# An Acidic Helix and the Tyrosine in Its Middle

Picture a tyrosine on a helix with acids on nearly every side. It offers a binder a flat aromatic face, while its neighbors offer negative charge. That residue belongs to a primosomal protein from Actinomycetota, shown here perhaps as a single domain, and an antibody Fv is docked against it.

Target sequence: MAQDPRNALSQLMAALERHLEAVSSKRNDDDATVEQAYYQLEDAFLNYEEALGEKYGEYLPIALAEDEE

Starting antibody, heavy then light variable domain: VH: EVQLVQSGAEVKKPGSSVKVSCKASGYNINSYGTNWVRQAPGQGLEWMGEINPYYGSLFYAQKFQGRVTITADKSTSTAYMELSSLRSEDTAVYYCARDGGSYPPSKYMAYWGQGTTVTVSS VL: DIQMTQSPSSLSASVGDRVTITCRISENANRRLAWYQQKPGKAPKLLIYAASNLADGVPSRFSGSGSGTDFTLTISSLQPEDFATYYCQHYYFDSTTFGQGTKLEIK

This is the structural model for those sequences.
Amino acid sequence: MAQDPRNALSQLMAALERHLEAVSSKRNDDDATVEQAYYQLEDAFLNYEEALGEKYGEYLPIALAEDEE
Amino acid sequence: EVQLVQSGAEVKKPGSSVKVSCKASGYNINSYGTNWVRQAPGQGLEWMGEINPYYGSLFYAQKFQGRVTITADKSTSTAYMELSSLRSEDTAVYYCARDGGSYPPSKYMAYWGQGTTVTVSS
Amino acid sequence: DIQMTQSPSSLSASVGDRVTITCRISENANRRLAWYQQKPGKAPKLLIYAASNLADGVPSRFSGSGSGTDFTLTISSLQPEDFATYYCQHYYFDSTTFGQGTKLEIK
């Protein structure tokens, strides 16, 4: 069962804030914090989109980036 | 053309160390993660760790923490995995593998080296 | 610790058969799952990434599906060259885990 959309939205908003903070605070010493924030944001986005789809039959007008090799 | 060419087979005594090299060509090793995976005879794949110069990150599987050292040399485009305090259970084929990319992160293993057989025996 | 279980551990099938291999993961992986083929004496080869994306050069008879905890690799019409062991892999920013493997024998 998907989360409640309101709760999933709150988690997505927090993940976006953490990602921006990680990117804006990145140092020249190569920091893995941006990678961690990226994955946590990906999780929150997918959880929110699933919650919207299950409860309301709605989807976002954006898609996750994928790198094909 | 992306290629990973590993160093040759090694026979080692228990208690010693081994260092396997993985020479990358066709791409910039600073832009991708390099993983190390081993496979004991008749067994499955076992992840050992990853170095990613793009993020400056280095992760080890808990099982190998303290015995494994993974490094990369950008000037020679070569990654290394060193495993210390070898035991007979470390007899395996050791692979290096490049991921799908660092930004966005794509941690599946898109390209593999040919494998390096390490035999630990007295 | 993430637990990954492939099913079945081994199987035999005939050329032309539809084959299904499953991978169950103890945590929500979303779509961060890959499938590999390994033939005896060879390095693994990437088949599927991001649960359902076919890697370059992989025949279209291979497909992947699933998200979350349950994932499936399907071979729609088995060919003699598909004799191999198949592995699923869950990947994350700081870790990766492989399933135990599924050995596929062609009759």
């Amino acid at each position: 069962m998907a989360q409640d959309p309101r709760n999933a939205l709150s988690q997505l908003m927090a993940a976006l804030e953490r990602h921006l903070e990680a990117v804006s605070s990145k140092r020249n010493d190569d920091d893995a914090t941006v990678e961690q924030a990226y994955y946590q944001l990906e999780d929150a986005f997918l959880n929110y989109e699933e919650a919207l789809g299950e409860k309301y039959g709605e989807y976002l007008p954006i898609a996750l980036a994928e790198d094909e090799e | 053309e992306v290629q990973l060419v590993q160093s040759g087979a090694e026979v080692k005594k228990p208690g010693s160390s081994v260092k396997v090299s993985c020479k990358a060509s066709g791409y910039n090793i600073n832009s991708y993660g390099t993983n190390w995976v081993r496979q004991a005879p008749g067994q499955g794949l076992e992840w050992m760790g990853e170095i990613n110069p793009y993020y400056g990150s280095l992760f080890y599987a808990q099982k190998f923490q303290g015995r494994v050292t993974i490094t990369a040399d950008k000037s020679t485009s070569t990654a290394y995995m060193e495993l210390s305090s070898l035991r007979s259970e470390d007899t395996a084929v050791y692979y290096c593998a490049r991921d799908g990319g660092s930004y966005p992160p794509s941690k599946y293993m898109a390209y593999w080296g040919q494998g390096t057989t390490v035999t630990v025996s007295s | 610790d993430i637990q990954m279980t492939q099913s079945p551990s081994s199987l035999s099938a005939s050329v032309g058969d539809r084959v299904t291999i499953t991978c169950r993961i103890s945590e929500n992986a979303n779509r961060r799952l890959a499938w590999y083929q390994q033939k005896p004496g060879k390095a693994p080869k990437l088949l599927i990434y991001a649960a359902s994306n076919l890697a370059d050069g992989v025949p279209s008879r291979f497909s992947g599906s699933g998200s979350g905890t349950d994932f499936t690799l399907t071979i729609s019409s088995l060919q003699p060259e598909d004799f191999a062991t198949y592995y699923c892999q869950h990947y994350y920013f700081d870790s990766t885990t492989f399933g135990q493997g599924t050995k596929l024998e062609i009759k």

Numbering simply runs along each chain as shown. Binder residues carry the prefix H: or L:, and target residues carry none. The structures and the verdicts on binding alike are computed from modeled interfaces, and nothing here is measured.

The tyrosine is Y39. In the starting model, H:P105, L:R32, L:Y92 and L:F93 all touch it. Around it lie E35, E42 and D43, with D67 further along the chain. We try mutations on the running best, and a mutant replaces it only when it is predicted to bind better. Try to guess each result from the chemistry.

## The H3 loop over E35 and Y38

We begin with H:K107H, in CDR-H3. This mutant is predicted to impair binding. The lysine rests against E35 and forms a salt bridge with it. With histidine, the model no longer places the antibody confidently, so there are no new contacts to read. A likely reason is charge: histidine is mostly neutral at ordinary pH, and so a weaker partner for an acid.

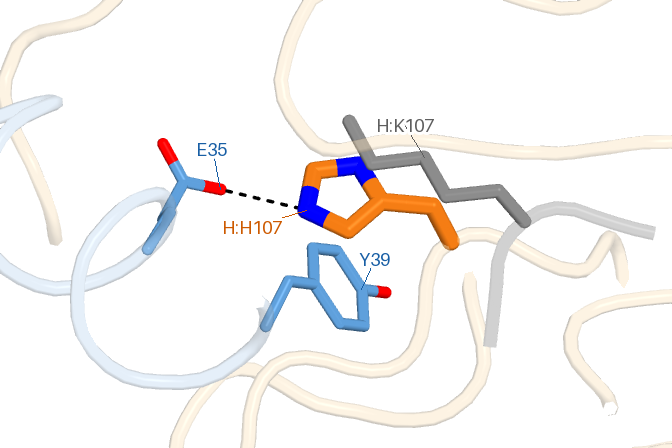
H:K107H, with the old side chain in gray, the new one in orange and the target's E35 and Y39 in blue. Here and below, any dashes link polar atoms that lie close in one sampled model; the text follows the consensus of the predictions, so the two can differ.

The next mutant pairs H:P105K, in CDR-H3, with L:N30H, in CDR-L1. Together they are predicted to be harmless, with binding about the same, and the running best stays. H:P105 sits against E35, Y38 and Y39. Its lysine replacement keeps Y38, touches D67, forms salt bridges with E42 and D67, and hydrogen-bonds to the backbone of A65. L:N30 gives up a hydrogen bond to D43, though the histidine still rests on D43 and L46. Perhaps the new charge pairs offset what is lost, but the two mutations can't be separated.

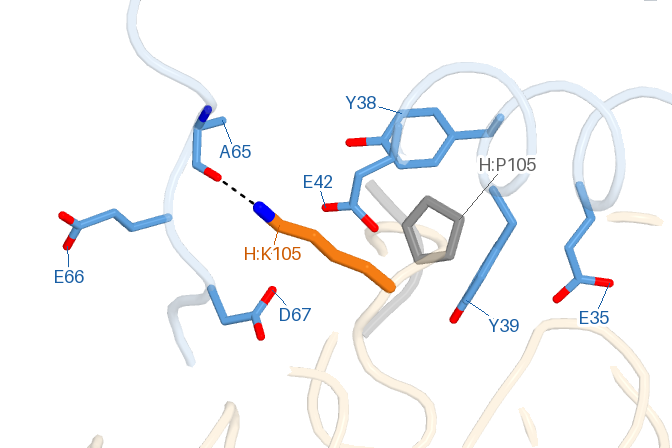
H:P105K, with the target's E35, Y38, Y39, E42, A65, E66 and D67.

One residue along, consider H:S106R. It is predicted to improve binding, and becomes part of the running best. Serine touches D67, and so does arginine, so the list of contacts at this position doesn't change. What changes is the charge, and a positive side chain beside an acid plausibly helps. There are shifts elsewhere too: H:S57 gains a hydrogen bond to E35, H:K107 now touches Y39, and L:R32 bonds to the backbone of Y39, while H:Y55 loses its backbone bond with A32 and keeps the one with D31.

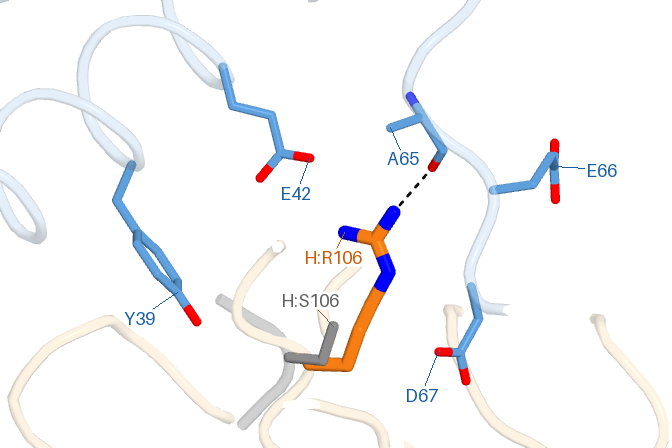
H:S106R, with the target's Y39, E42, A65, E66 and D67.

Back at the lysine, we test H:K107M. The mutant is predicted to be severely harmful. In the running best, H:K107 holds its salt bridge with E35 and lies against Y39. Methionine is of similar length but carries no charge, so it can't answer E35, which probably matters here. The modeled pose is again too uncertain to show what replaces those contacts.

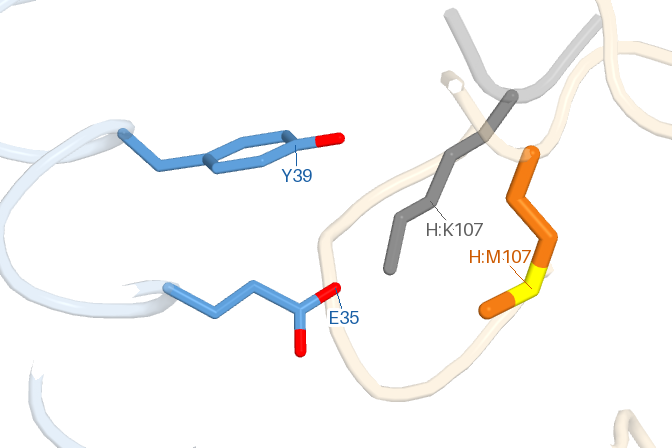
H:K107M, with the target's E35 and Y39.

## Where H2 and H3 meet E35

Now two mutations at once: H:Y55F in CDR-H2 and H:K107R in CDR-H3. As a pair, they are predicted to impair binding badly. H:Y55 lies on V34 and E35, and H:K107 makes the salt bridge and touches Y39. Both changes look conservative, since phenylalanine keeps the ring and arginine keeps the positive charge. Yet confidence in the pose is lost, and neither the missing hydroxyl nor the bulkier arginine can be singled out.

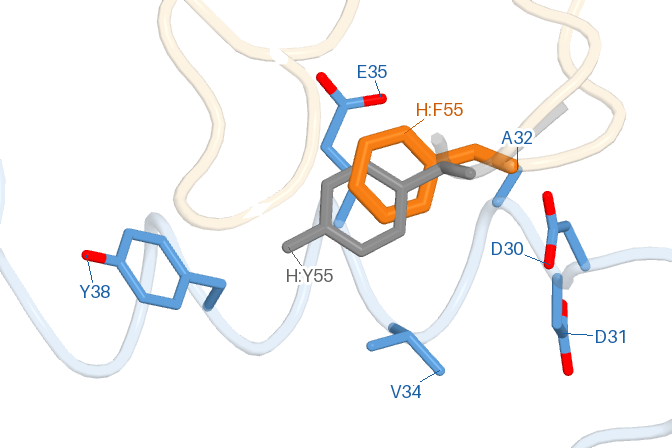
H:Y55F, with the target's D30, D31, A32, V34, E35 and Y38.

Staying near A32, the next mutant combines H:F59L in CDR-H2 with L:D56Q in CDR-L2. It is predicted to be harmful, though not drastically. H:F59 rests on A32, and the leucine has no lasting contact there, perhaps because it is smaller and lacks the ring. L:D56 has no steady partner on the target before or after. Meanwhile H:S57 loses both its contact with A32 and its hydrogen bond to E35, and L:R32 loses its bond to the backbone of Y39. H:Y55 recovers a backbone bond with A32, and H:K107 touches E35. Phenylalanine is the likelier culprit, but the pair doesn't prove it.

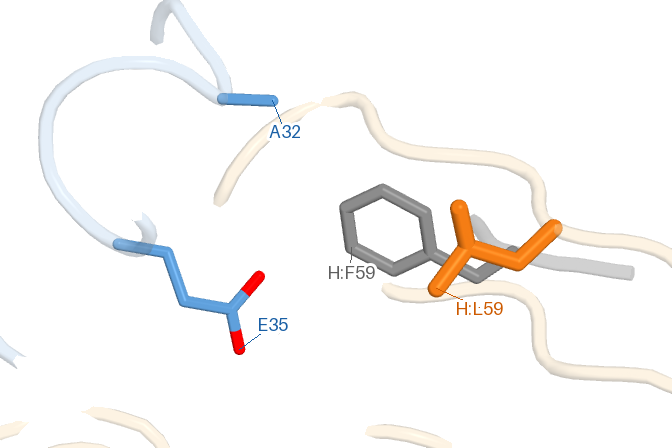
H:F59L, with the target's A32 and E35.

What about an aromatic residue facing E35? H:K107Y is predicted to impair binding. Tyrosine might have suited Y39, which the lysine also touches, but it brings no positive charge to replace the salt bridge with E35. That loss is a reasonable explanation, although the model gives no confident view of the tyrosine's own contacts.

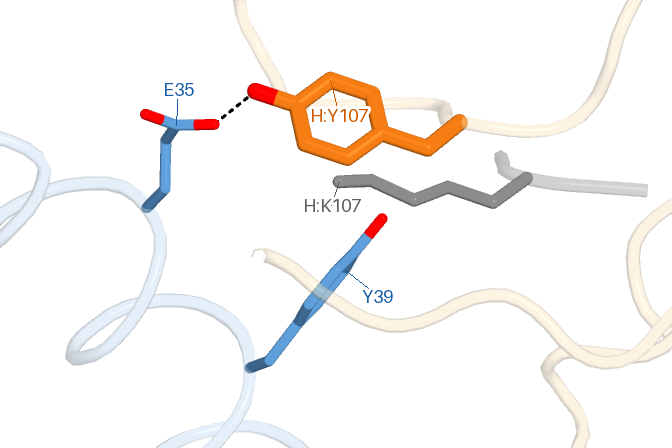
H:K107Y, with the target's E35 and Y39.

## The light chain over D43 and E66

We cross to the light chain for L:N30R in CDR-L1 and L:A50R in CDR-L2. The double mutant is predicted to improve binding, and both mutations enter the running best. L:N30 had a hydrogen bond to D43 and a contact with L46. L:R30 instead forms a salt bridge with D43, lies against it, and hydrogen-bonds to N47. L:A50 had no steady contact at all, whereas L:R50 rests on E66 and pairs with both E66 and D67. The one listed loss is the bond from L:R32 to the backbone of Y39. Two positive charges among acids make a sensible explanation, but we can't say how much each arginine contributes.

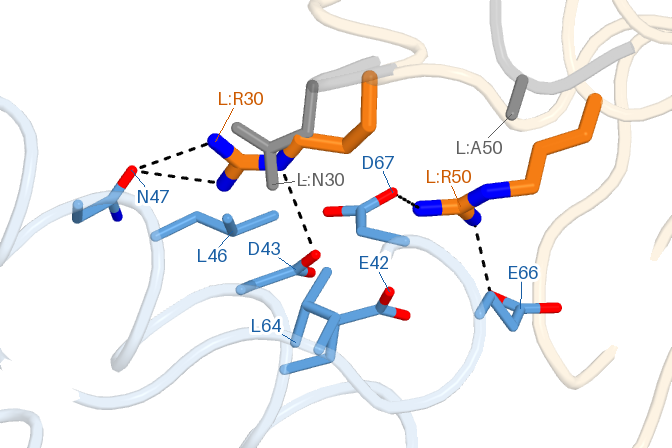
L:N30R and L:A50R, with the target's E42, D43, L46, N47, L64, E66 and D67.

The next pair is H:Y55L in CDR-H2 and L:R30Y in CDR-L1, and it is predicted to be strongly harmful. H:Y55 has a backbone bond with D31 and covers V34 and E35. L:R30 has the salt bridge with D43 and the bond to N47. The mutant gives up an aromatic ring on one side and a positive charge on the other, and either loss could hurt. With no confident pose to inspect, the blame stays shared.

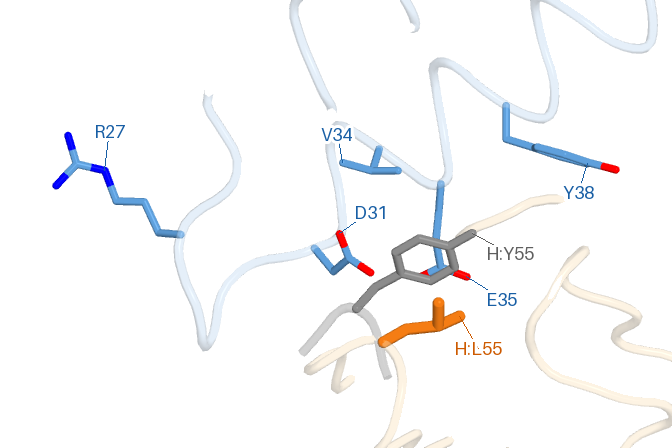
H:Y55L, with the target's R27, D31, V34, E35 and Y38.

## The proline between Y38 and Y39

Here is a tempting one: H:P105R, in CDR-H3, a positive residue near E35. On its own, it is predicted to impair binding severely. The proline touches Y38 and Y39. The arginine touches both as well, adds E35, and even forms a salt bridge with it, while L:R30 gains a contact with L46. On paper that is a richer interface, so the contacts don't explain the result. Possibly the loop pays for losing a rigid proline, but the model doesn't show that cost.

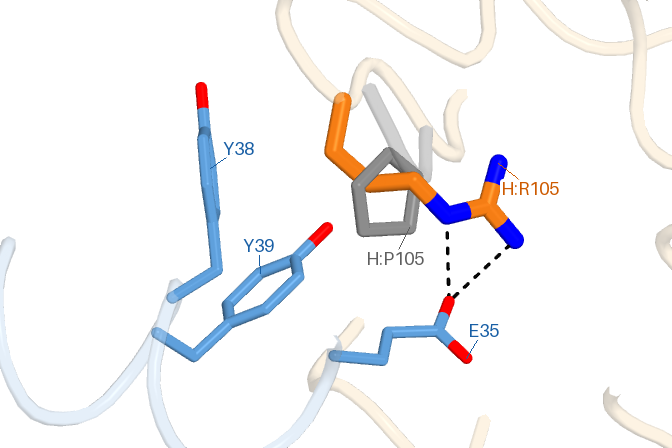
H:P105R, with the target's E35, Y38 and Y39.

At the same position we have H:P105G, now together with H:Y54D in CDR-H2. The pair is predicted to be harmless: binding is about the same, and the running best is kept. Glycine has no side chain to offer and only grazes Y38, Y39 and E66. H:Y54 had no steady contact, and in the mutant the backbone of H:D54 bonds to K26. Nearby, H:P104 touches E35 and its backbone bonds to Y39, while H:G56 takes over the backbone bond with D31 that H:Y55 gives up. These gains may make up for the lost proline, but the separate effects stay hidden.

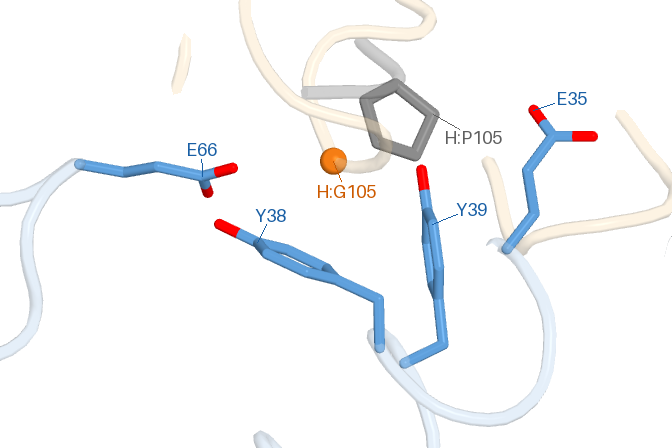
H:P105G, with the target's E35, Y38, Y39 and E66.

Then come H:N52A in CDR-H2 and L:R30H in CDR-L1. This combination is predicted to be very harmful. H:N52 makes only a faint contact with E35, and alanine makes none. L:H30 still rests on D43 and touches L46, but the salt bridge with D43 and the bond to N47 are gone. H:Y55 also moves off V34 and E35 to N28 and D31, losing its backbone bond with D31. Losing the charge opposite D43 is a plausible part of the story, though not an isolated one.

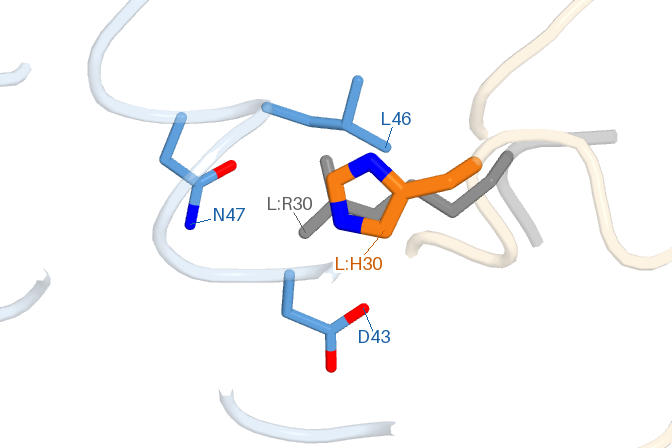
L:R30H, with the target's D43, L46 and N47.

## Tyrosines in L3 and H2

A single hydroxyl is at stake in L:Y92F, in CDR-L3. Its removal is predicted to impair binding. Both versions lie against Y39, but only the tyrosine hydrogen-bonds to D43. Phenylalanine can't form that bond, which is the simplest reading of the result. Other contacts shift as well: L:Y91 exchanges its contact with Y39 for a hydrogen bond to E66, and H:Y55 loses its backbone bond with D31.

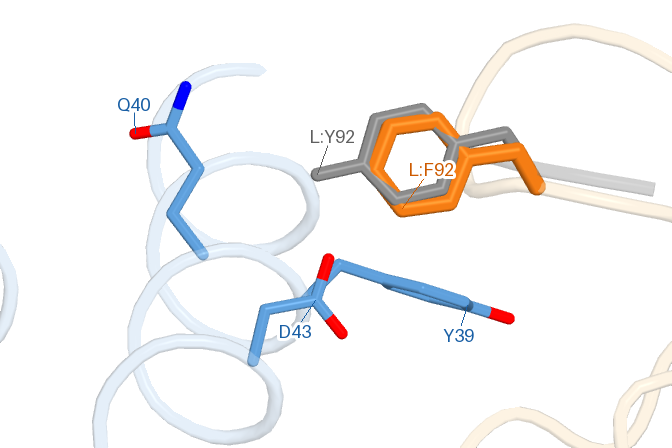
L:Y92F, with the target's Y39, Q40 and D43.

With H:Y55N we see the CDR-H2 tyrosine changed alone. The mutant is predicted to be harmful. Asparagine keeps the backbone bond with D31 but no longer covers V34 and E35, presumably because it is small and has no ring. H:S57 loses its hydrogen bond to E35 too. New contacts from H:P104 to E66 and from L:R30 to L46 evidently don't compensate in the prediction.

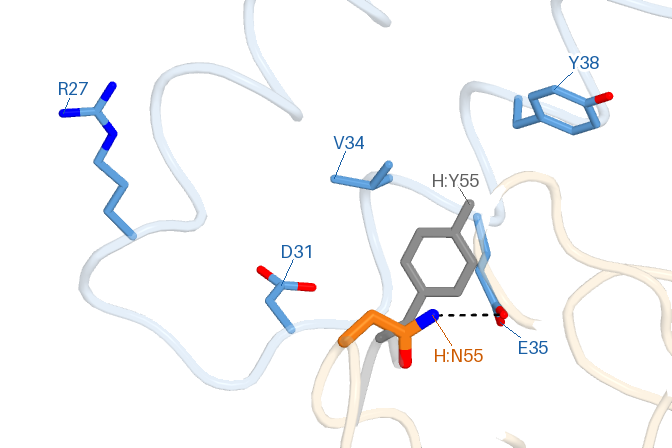
H:Y55N, with the target's R27, D31, V34, E35 and Y38.

## Around Y39, and out toward K26

H:P105M puts a long, flexible, greasy side chain in CDR-H3. It is predicted to impair binding by a large margin. Methionine touches V34, E35, Y38 and Y39, more than the proline does, and its backbone bonds to Y39. L:R30 also gains contacts, with L46 and the backbone of D43. The only listed loss is the backbone bond between H:Y55 and D31, which hardly accounts for so large a drop. As with arginine here, lost rigidity is a possible reason that the contacts can't confirm.

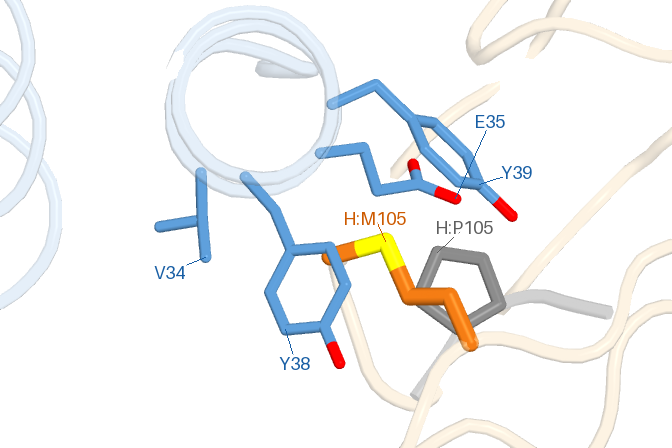
H:P105M, with the target's V34, E35, Y38 and Y39.

On the light chain, L:R32H in CDR-L1 joins L:Y91L in CDR-L3. Together they are predicted to be highly harmful. L:R32 lies on Y39 and forms salt bridges with E42 and D43, and L:Y91 also rests on Y39. The pair weakens a positive charge and removes an aromatic ring, both of which suit this patch. The pose becomes too uncertain to divide the damage between them.

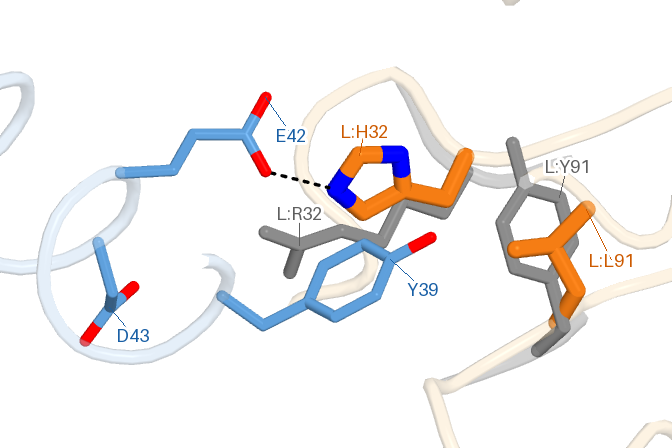
L:R32H and L:Y91L, with the target's Y39, E42 and D43.

Out at the edge, H:Y54E changes a CDR-H2 residue with no steady contact. It is predicted to improve binding, and it joins the running best. The glutamate has no steady contact either, so the contacts don't explain the gain. A negative charge in the neighborhood of the basic K26 and R27 might help from a distance, but that is a guess. Elsewhere, H:P104 gains E66 and L:R30 gains L46, while H:Y55 loses its backbone bond with D31 and H:K107 its contact with Y39.

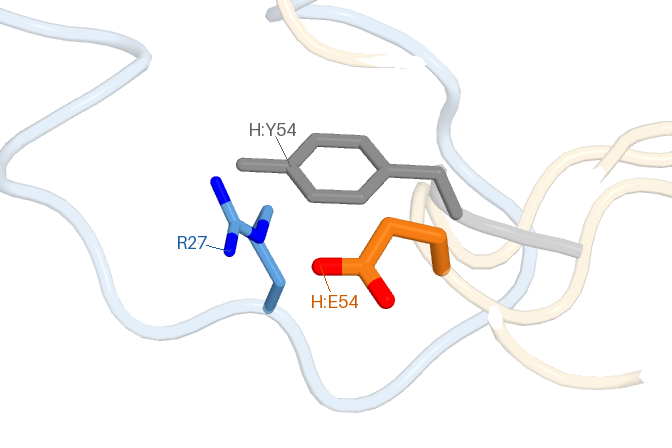
H:Y54E, with the target's R27.

The best design overall is therefore the one carrying H:Y54E, H:S106R, L:N30R and L:A50R, and it is predicted to bind far better than the start.

Final antibody, heavy then light variable domain: VH: EVQLVQSGAEVKKPGSSVKVSCKASGYNINSYGTNWVRQAPGQGLEWMGEINPEYGSLFYAQKFQGRVTITADKSTSTAYMELSSLRSEDTAVYYCARDGGSYPPRKYMAYWGQGTTVTVSS VL: DIQMTQSPSSLSASVGDRVTITCRISENARRRLAWYQQKPGKAPKLLIYRASNLADGVPSRFSGSGSGTDFTLTISSLQPEDFATYYCQHYYFDSTTFGQGTKLEIK

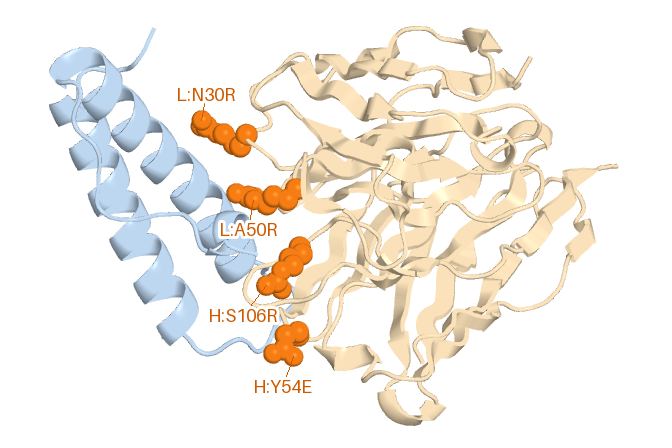
The whole final complex, with the target in pale blue, the binder in pale orange and the side chains that differ from the start as orange spheres.

## What this target wants from a binder

The predictions favor positive charge set among the acids, with aromatic rings close to Y39 and V34. In the final model, L:R32 pairs with E42 and D43, L:R30 with D43, L:R50 with E42, E66 and D67, and H:R106 with E69. Support is clearest for H:R106, which was tested alone. The arginines at L:30 and L:50 arrived together, and every later change at L:30 came with a partner.

At H:107, the predictions favor lysine opposite E35. Histidine, methionine and tyrosine each look harmful alone, while arginine was tried only alongside H:Y55F.

For rings, keep tyrosine at H:55 over V34 and E35, and at L:92, where it reaches both Y39 and D43. Phenylalanine at H:59 and tyrosine at L:91 look worth keeping, on weaker evidence from paired mutations.

H:105 favors proline. Arginine and methionine look very harmful there despite more contacts, while lysine and glycine were tolerated only in pairs, so counting contacts is a poor guide at this spot. Glutamate at H:54 is favored for reasons the model leaves open.

Avoid neutral replacements for the basic residues that face acids, and be wary of acids placed against this surface: H:E50 still sits close to E35, like charge near like, a weak point that none of these mutants tests.